# Tuning an antibody Fv against a bacterial four-helix bundle protein

The starting design is an antibody Fv that lays loops from both chains across the helices of a bacterial four-helix bundle protein.

Target: MNDLKDRTKKFALDVIRLCAQFPKSPEFQIITRQLMRSATSVAANYRAACRGKSKADFISKLSTVEEEADESLLWLEMLIELSQKAIPELRRLENEAQQLVAIMVSSKKTARGGDKGRP

Starting design: VH: QVQLVQSGAEVKKPGSSVKVSCKASGYNFRRLPISWVRQAPGQGLEYLGIIIFIRGWKNYNEKFKGRVTITADKSTSTAYMELSSLRSEDTAVYYCARTDGRKGFLRGAFDVWGQGTMVTVSS VL: DVVMTQSPLSLPVTLGQPASISCRSSQSSQTGWIRYSLYWFQQRPGQSPRRLIYEVSKRDSGVPDRFSGSGSGTDFTLKISRVEAEDVGVYYCMQANPLRATFGQGTKLEIK

Predicted complex (target, then binder):
């Protein structure tokens, strides 16, 4: 079973490692800085959501996580398109960002419906 | 029906500013970037810059850095381009154009264009 | 900065004859890291530009098959196999990535 705290932390760390692989050109520097910010925010906000005491606070923080995961997806898509070289880790992390978005949507639905949505 | 509808023609004096609007319809405005391009009378096309709506991230042609500002209002599906310190050389038709990032940014650039906005700078 | 150079700048053509427009990029492919895409646009008199070709050679929806794009590296070509009256206008190449776009000067196609 994936613990989402561990999974979102791993996503952030894997993104940081990926970003170190790119050249220091302005194109890559701009995009990788934005990606690292959004990916680390995914992990930080999910951890904060797990500390929330109210349903409304939890849903609000999951909405932030969803937005940051979707932003991370955008930057990963741009890196894939900007890069001449095929980088399998880019594709893997793009897919992980997509999955994290879907997980946040599902978790919010569950929290609103009264089902267990708490991690 | 995907459309970009721009604001009407403007006549401005040198040293003033102009703000052109570009209202999008027929698609999810929040997901697709908007770029701005201009064309002086009898001249070619010139890229001004782009806005990506996540966090309002922007990138400008260096030639116009400091004079051009691109913004957006997600609630009205409208992008804006403001050009300051106008000169007679800024007389041009200003176009907005979108990038359909769903097809990829390298395949999706400038697939839909606005009708253009004539900006005339004269004394 | 990238410079896109089109040739010719003026192209008178007899109806039904082929036309060819060249576009050269000043940018070297020597880094091997940054990808750009090559586009062609048509601007008919009094109209906004219209995208014809993306990814060097792929036609947009609704673009007649008499239009074709080719090229690689720094040298690119737009061809019209048989020019029709509706093809009058100015043609632009563009090299772009998500952050930057540079147009050629344009080629004015006219019917002789």
């Amino acid at each position: 079973m994936n613990d989402l705290k561990d999974r979102t932390k791993k996503f952030a760390l894997d993104v940081i490692r990926l970003c170190a692989q790119f050249p220091k050109s302005p194109e890559f520097q701009i995009i990788t800085r934005q990606l690292m910010r959004s990916a680390t925010s995914v992990a930080a906000n999910y951890r904060a959501a797990c500390r929330g005491k109210s349903k409304a606070d939890f849903i609000s923080k999951l909405s932030t996580v969803e937005e940051e995961a979707d932003e991370s997806l955008l930057w990963l898509e741009m890196l894939i398109e900007l890069s001449q070289k095929a980088i399998p880790e880019l594709r893997r992390l793009e897919n992980e960002a997509q999955q994290l978005v879907a997980i946040m949507v599902s978790s919010k639905k569950t929290a609103r419906g009264g089902d267990k949505g708490r991690p | 029906q995907v459309q970009l509808v721009q604001s009407g023609a403007e006549v401005k004096k040198p040293g003033s500013s102009v703000k052109v609007s570009c209202k999008a319809s027929g698609y999810n405005f929040r997901r697709l970037p908007i770029s701005w391009v201009r064309q002086a009378p009898g001249q070619g096309l010139e890229y001004l810059g782009i806005i990506i709506f996540i966090r309002g991230w922007k990138n400008y042609n260096e030639k116009f850095k400091g004079r051009v500002t691109i913004t957006a209002d997600k609630s009205t599906s409208t992008a804006y381009m403001e050009l300051s310190s106008l000169r007679s050389e800024d007389t041009a038709v200003y176009y907005c154009a979108r990038t359909d990032g769903r097809k990829g940014f390298l395949r999706g650039a400038f697939d839909v264009w606005g009708q253009g906005t004539m900006v005339t700078v004269s004394s | 900065d990238v410079v896109m150079t089109q040739s010719p700048l003026s192209l008178p053509v007899t109806l039904g004859q082929p036309a060819s427009i060249s576009c050269r990029s000043s940018q070297s492919s020597q880094t091997g890291w940054i990808r750009y895409s090559l586009y062609w646009f048509q601007q008919r008199p009094g109209q906004s530009p219209r995208r014809l070709i993306y990814e060097v050679s792929k036609r947009d929806s609704g673009v007649p098959d008499r239009f074709s794009g080719s090229g690689s590296g720094t040298d690119f070509t737009l061809k019209i196999s048989r020019v029709e009256a509706e093809d009058v206008g100015v043609y632009y190449c563009m090299q772009a990535n998500p952050l930057r776009a540079t147009f050629g000067q344009g080629t004015k196609l006219e019917i002789k």

The heavy chain covers target L74, W75, M78 and nearby acidic residues, while the light chain reaches the regions around target F28 and Q84. Binder residues are marked heavy or light, and unmarked ones belong to the target. Numbering is sequential along each chain.

All structures and binding outcomes here are computed, and none has been measured. Each trial makes one substitution in the best design so far, and only improvements are carried forward.

## Trial 1: light R35K

Light R35, in CDR-L1, rests against target Q84. Does lysine here enhance binding?

No, it is predicted to reduce binding. The variant cannot be placed on the target with confidence, so its contacts are unknown. Lysine keeps the charge, which suggests that arginine's reach or flat, hydrogen-bonding tip matters.

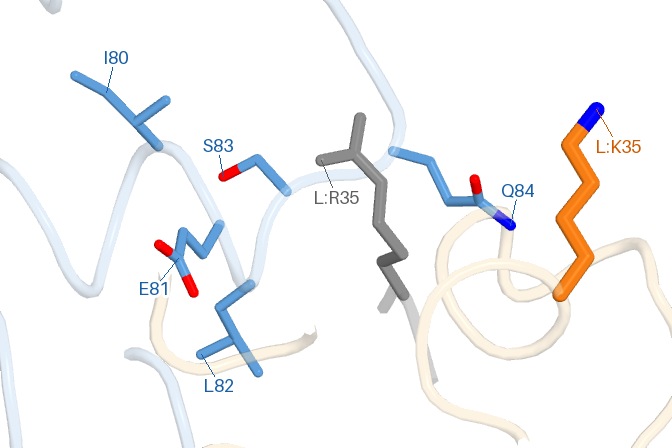
Light R35K laid onto the earlier pose near target I80 to Q84, with the old side chain gray, the new one orange and target residues blue. These views use one predicted model apiece and draw its polar contacts as dashes; a bond that most other predictions lack is treated as absent in the text.

## Trial 2: light W33F

Light W33, in CDR-L1, touches target F22, P23, F28, K85 and I87. Is phenylalanine an improvement over the best design so far?

No, it is predicted to be on par. The smaller ring still meets P23, its backbone hydrogen-bonds to that of Q84, and light R35 gains contact with L82. These additions may offset the lost packing.

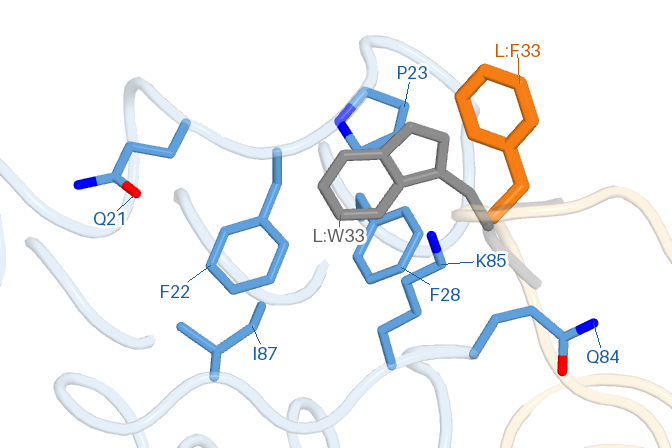
Light W33F with target F22, P23, F28, Q84, K85 and I87.

## Trial 3: heavy G104H

Heavy G104, in CDR-H3, just grazes target E81. What is the likely effect of histidine?

A loss in binding is predicted. No reliable pose emerges, so contacts cannot explain it. The loop may have little room for a bulky ring.

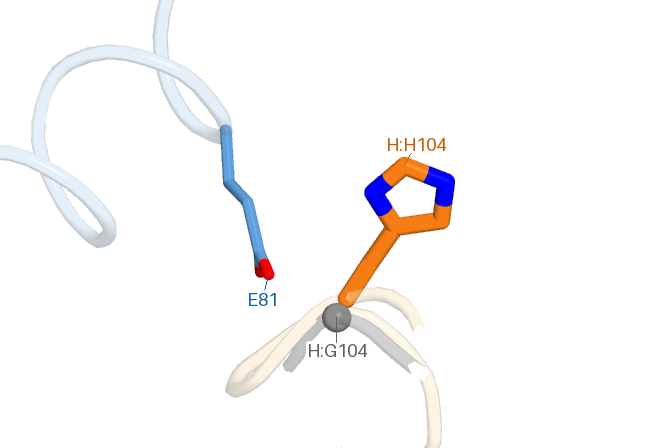
Heavy G104H beside target E81.

## Trial 4: heavy F105N

Heavy F105, in CDR-H3, lies against target L74, M78 and E81, and its backbone hydrogen-bonds to E81. Does asparagine make this a better binder?

No, predicted binding is about the same. Asparagine only brushes E81, and heavy L106 loses its backbone hydrogen bond to that residue. Light R35 gains a bond to the E81 backbone, which may partly compensate.

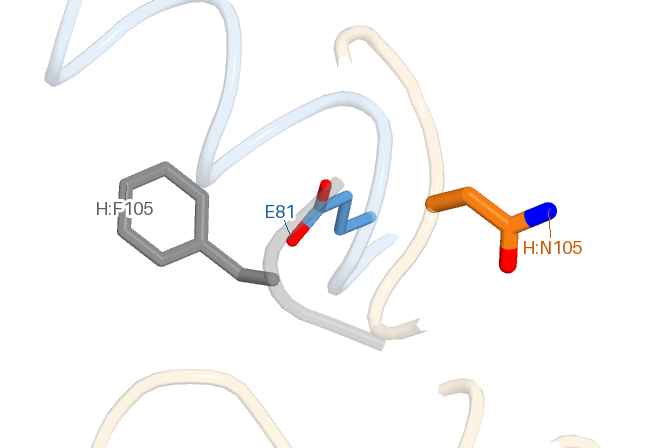
Heavy F105N near target E81, with the old binder laid onto the new pose.

## Trial 5: light L99Q

Light L99, in CDR-L3, sits against target E27 and I31. Does glutamine enhance binding?

No, it reduces predicted binding, and the pose becomes uncertain. A polar amide is probably a poor substitute for leucine against the hydrophobic I31.

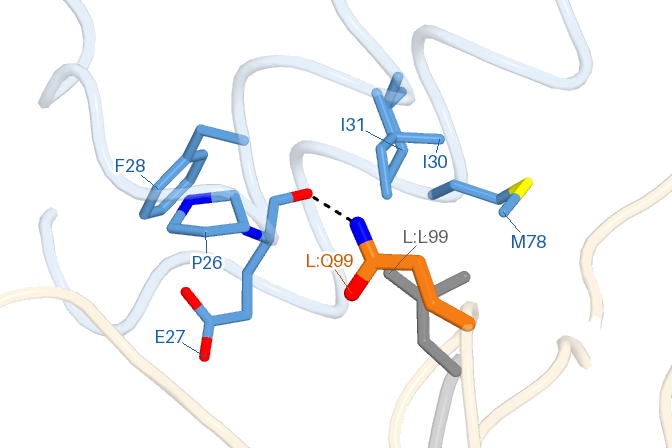
Light L99Q with target E27, I30, I31 and M78.

## Trial 6: light I34M

Light I34, in CDR-L1, contacts target S25 and F28. Is methionine an improvement?

No, it is a predicted step backward, with no dependable pose. Both residues are hydrophobic, so isoleucine's compact, branched shape may be what suits the space beside F28.

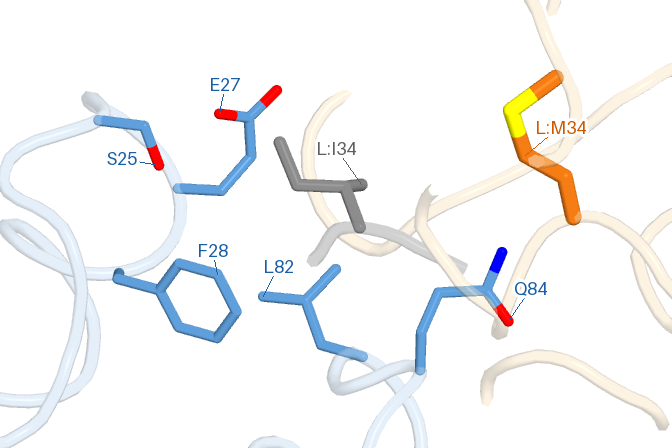
Light I34M laid onto the earlier pose near target S25, E27 and F28.

## Trial 7: heavy W57V

Heavy W57, in CDR-H2, spans target I30, Q34 and W75. What is the likely effect of valine?

A large gain in binding is predicted, and the substitution is carried forward. Valine keeps contact with target Q34 and W75 but gives up I30. Elsewhere, the backbone of light Q30 gains a hydrogen bond to Q84, and light P98 leaves M78. Tryptophan may have crowded the helices, with valine letting the whole Fv settle more comfortably.

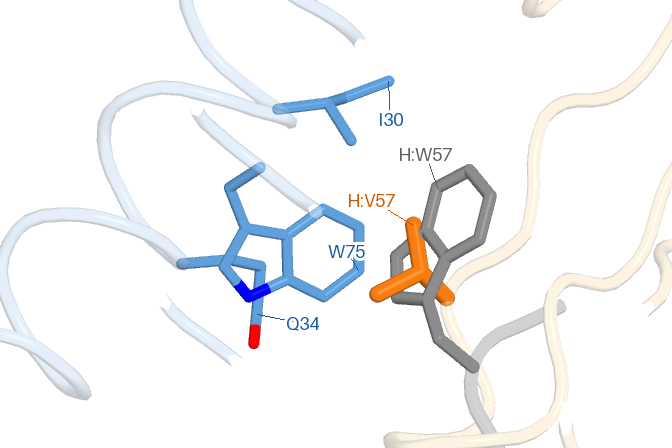
Heavy W57V with target I30, Q34 and W75.

## Trial 8: light S29L

Light S29, in CDR-L1, makes only glancing contact with target Q84. Does leucine make this a better binder?

Yes, it is predicted to, and it joins heavy W57V in the best design so far. The leucine's backbone hydrogen-bonds to Q84 and heavy I54 gains W75, while heavy L106 loses packing against E81 and light W33 against I87. Since the new bond uses the backbone, the side chain may act indirectly by shaping the loop.

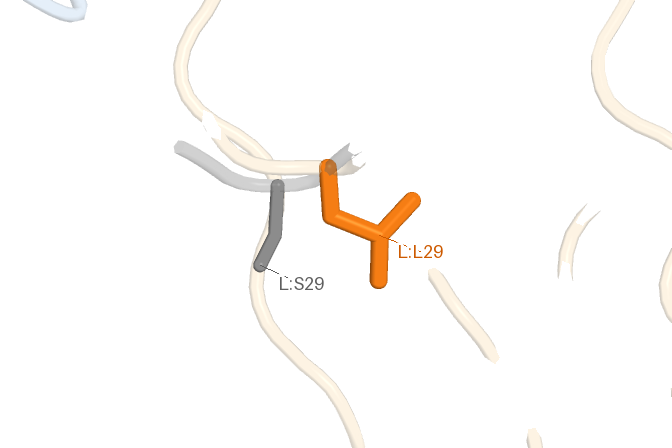
Light S29L, with no target residue close enough to be drawn.

## Trial 9: heavy N59D

Heavy N59, in CDR-H2, leans on target I30. Does aspartate enhance binding?

No, it sharply reduces predicted binding. Aspartate scarcely reaches I30, heavy R55 loses target Q34 and W75, and light L29 loses its bond to Q84, although light R100 picks up P26. The shape hardly changes, so the likely cost is a negative charge beside a hydrophobic residue on an already acidic face.

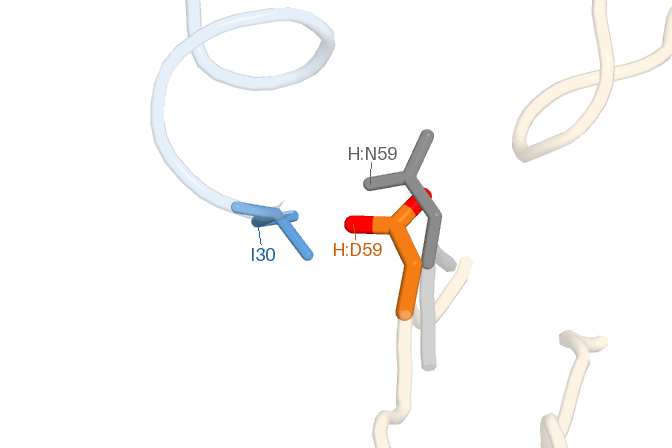
Heavy N59D beside target I30.

## Trial 10: heavy R31K

Heavy R31, in CDR-H1, forms a salt bridge with target D70, hydrogen-bonds to its backbone and touches L74. Is lysine an improvement?

No, it is modelled as a step backward. Of those three interactions, only the salt bridge survives. Other contacts rearrange, with some gains, but heavy I54 and heavy R55 both leave W75. Arginine seems to supply more than charge.

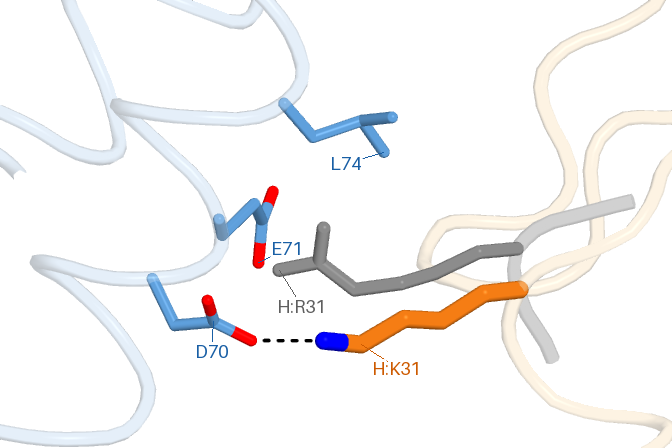
Heavy R31K with target D70, E71 and L74.

## Trial 11: heavy F105V

Heavy F105 still covers target L74, M78 and E81. What is the likely effect of valine?

A large loss in binding is expected. Valine keeps the packing and backbone bond to E81 but reaches neither L74 nor M78. Heavy R31 also loses L74, heavy N59 loses I30, and light N97 loses its hydrogen bond to E27. Valine appears too short to do the ring's job.

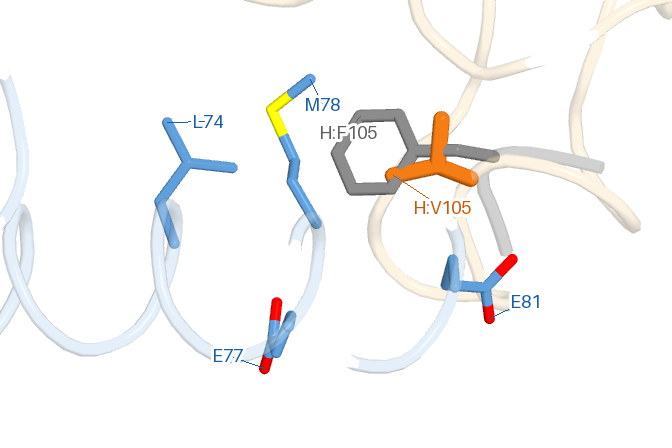
Heavy F105V with target L74, E77, M78 and E81.

## Trial 12: heavy G104D

Heavy G104 lies at the edge of target E81. Does aspartate make this a better binder?

No, it is predicted to make a worse one. Aspartate presses against E81, and heavy R55 loses target Q34. Like charges probably repel, and the histidine result suggests that bulk may also count.

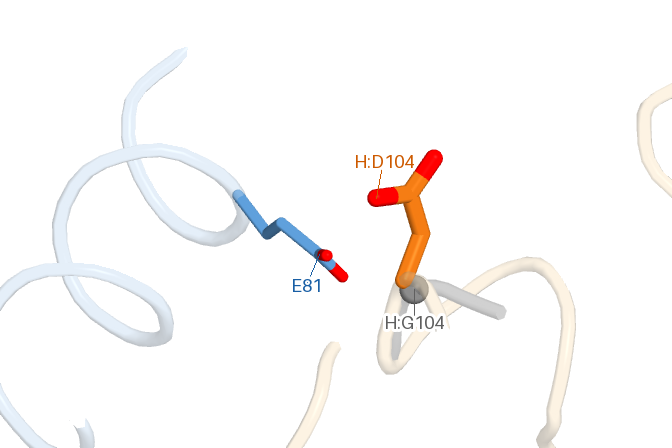
Heavy G104D beside target E81.

## Trial 13: light I34Q

Light I34 now rests on target E27 and F28. Does glutamine enhance binding?

No, predicted binding falls steeply. Glutamine hydrogen-bonds to S25 and E27 and touches F28 and L82, while light W33 regains I87. However, light L29 loses its bond to Q84, light P98 leaves E81, and heavy R55 leaves target Q34. As with methionine, a longer, flexible side chain may disturb the fit, despite the new hydrogen bonds.

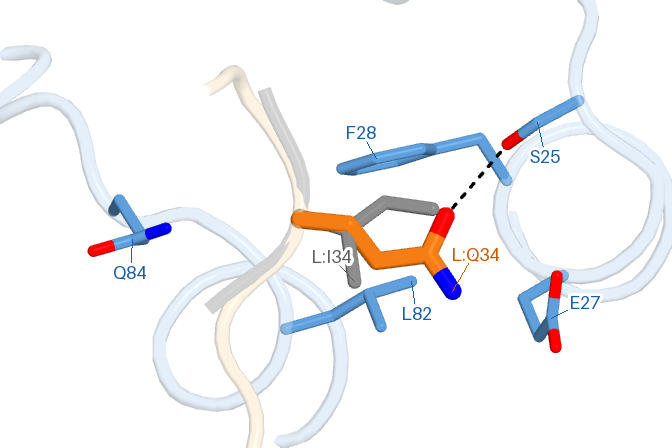
Light I34Q with target S25, E27, F28, L82 and Q84.

## Trial 14: heavy F105N

Heavy F105 contacts target L74, M78 and E81 as it did before trial 4, but the design now carries heavy W57V + light S29L. Is asparagine an improvement in this setting?

No, it is a predicted step backward. Asparagine makes no lasting target contact, heavy R31 loses L74 and light L99 loses M78, though light R100 gains packing against E27. The same substitution was neutral earlier, so the present pose may depend more on the ring.

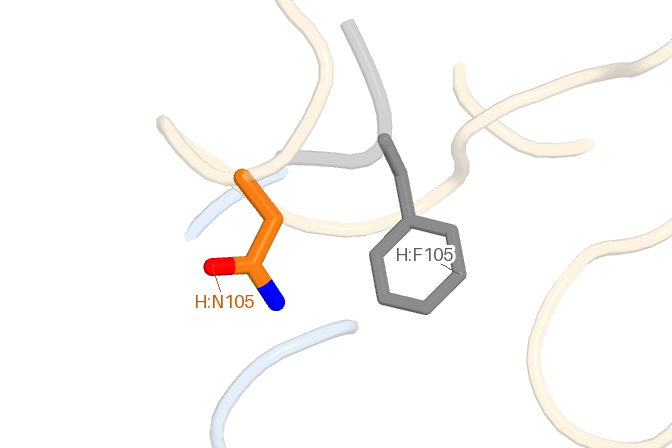
Heavy F105N with the old binder laid onto the new pose and no target residue close enough to be drawn.

## Trial 15: heavy P33L

Heavy P33, in CDR-H1, has no consistent contact with the target. What is the likely effect of leucine?

A gain in binding is predicted, and the substitution is kept. Leucine just brushes M78 and light N97 gains packing against E27, while heavy V57 loses W75 and light R35 loses Q84. These contacts do not clearly explain the gain, though removing proline may let the loop relax.

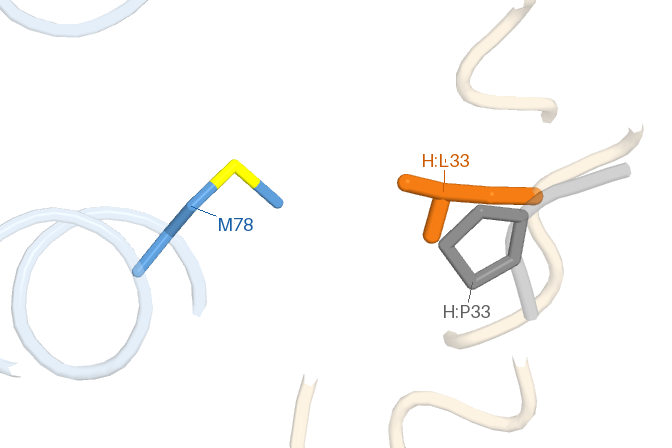
Heavy P33L near target M78.

## Trial 16: light Q30Y

Light Q30, in CDR-L1, hydrogen-bonds to target Q84 through its backbone. Does tyrosine make this a better binder?

No, computed binding is essentially unchanged. The bond to Q84 persists, although light R35 loses its bonds to the backbones of I80 and E81. A position that works through its backbone may care little about its side chain.

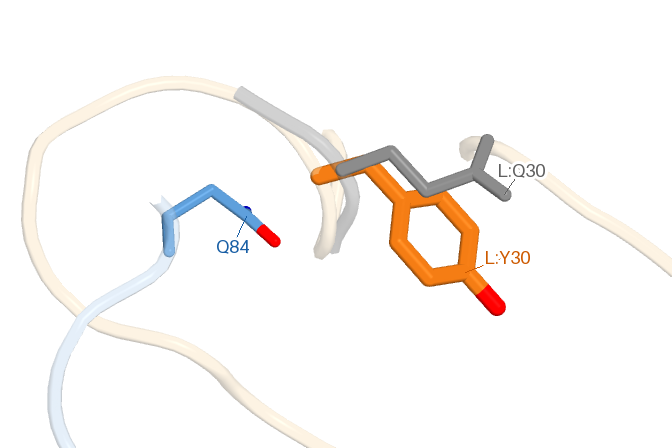
Light Q30Y beside target Q84.

## Trial 17: heavy G104A

Heavy G104 still only skims target E81. Does alanine enhance binding?

No, predicted binding is about the same. Alanine touches E81 just as lightly, and light R35 loses its bond to the E81 backbone. A small, neutral methyl group seems tolerable where histidine and aspartate are not.

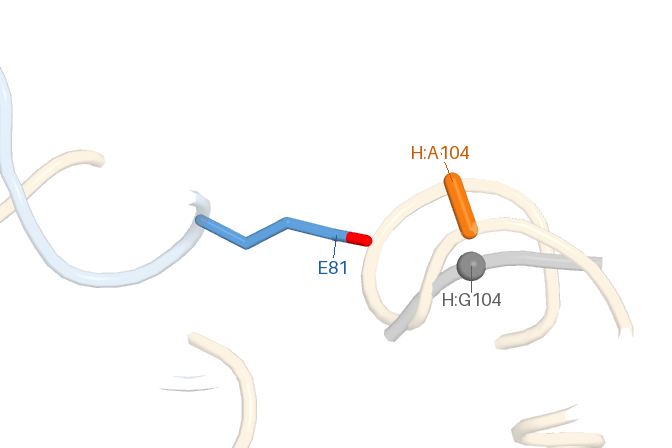
Heavy G104A beside target E81.

## The best design and what the target wants

The best design overall carries heavy P33L + heavy W57V + light S29L. It has a confidently modelled interface and is predicted to bind far better than the start.

Final design: VH: QVQLVQSGAEVKKPGSSVKVSCKASGYNFRRLLISWVRQAPGQGLEYLGIIIFIRGVKNYNEKFKGRVTITADKSTSTAYMELSSLRSEDTAVYYCARTDGRKGFLRGAFDVWGQGTMVTVSS VL: DVVMTQSPLSLPVTLGQPASISCRSSQSLQTGWIRYSLYWFQQRPGQSPRRLIYEVSKRDSGVPDRFSGSGSGTDFTLKISRVEAEDVGVYYCMQANPLRATFGQGTKLEIK

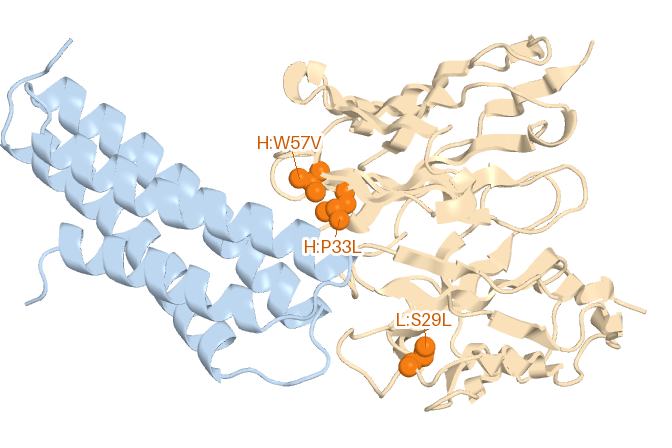
The whole final complex, with the target pale blue, the binder pale orange and the side chains that differ from the start as orange spheres.

The predictions favor well-fitted hydrophobic side chains over the target's nonpolar patches. These are an aromatic ring at heavy 105 against L74 and M78, leucine at light 99 against I30 and I31, and isoleucine at light 34 against F28. Heavy I52 and heavy I54 also cover W75, though neither is varied here. Size depends on the site: valine is preferred to tryptophan at heavy 57, yet fares badly at heavy 105.

Around these patches, the predictions favor arginine over lysine at heavy 31, which pairs with D70 and E77, and at light 35, which bonds to the backbone of I80, E81 and S83. Heavy R30, heavy R55 and light R100 add further salt bridges. Leucine is favored at heavy 33 and light 29, perhaps for its effect on loop shape. Phenylalanine at light 33 and tyrosine at light 30 are tolerated without predicted gain.

The predictions argue for keeping heavy 104 as small as glycine or alanine, and against negative charge there or at heavy 59. They also disfavor trading the hydrophobic contacts for polar ones, even when the trade brings new hydrogen bonds.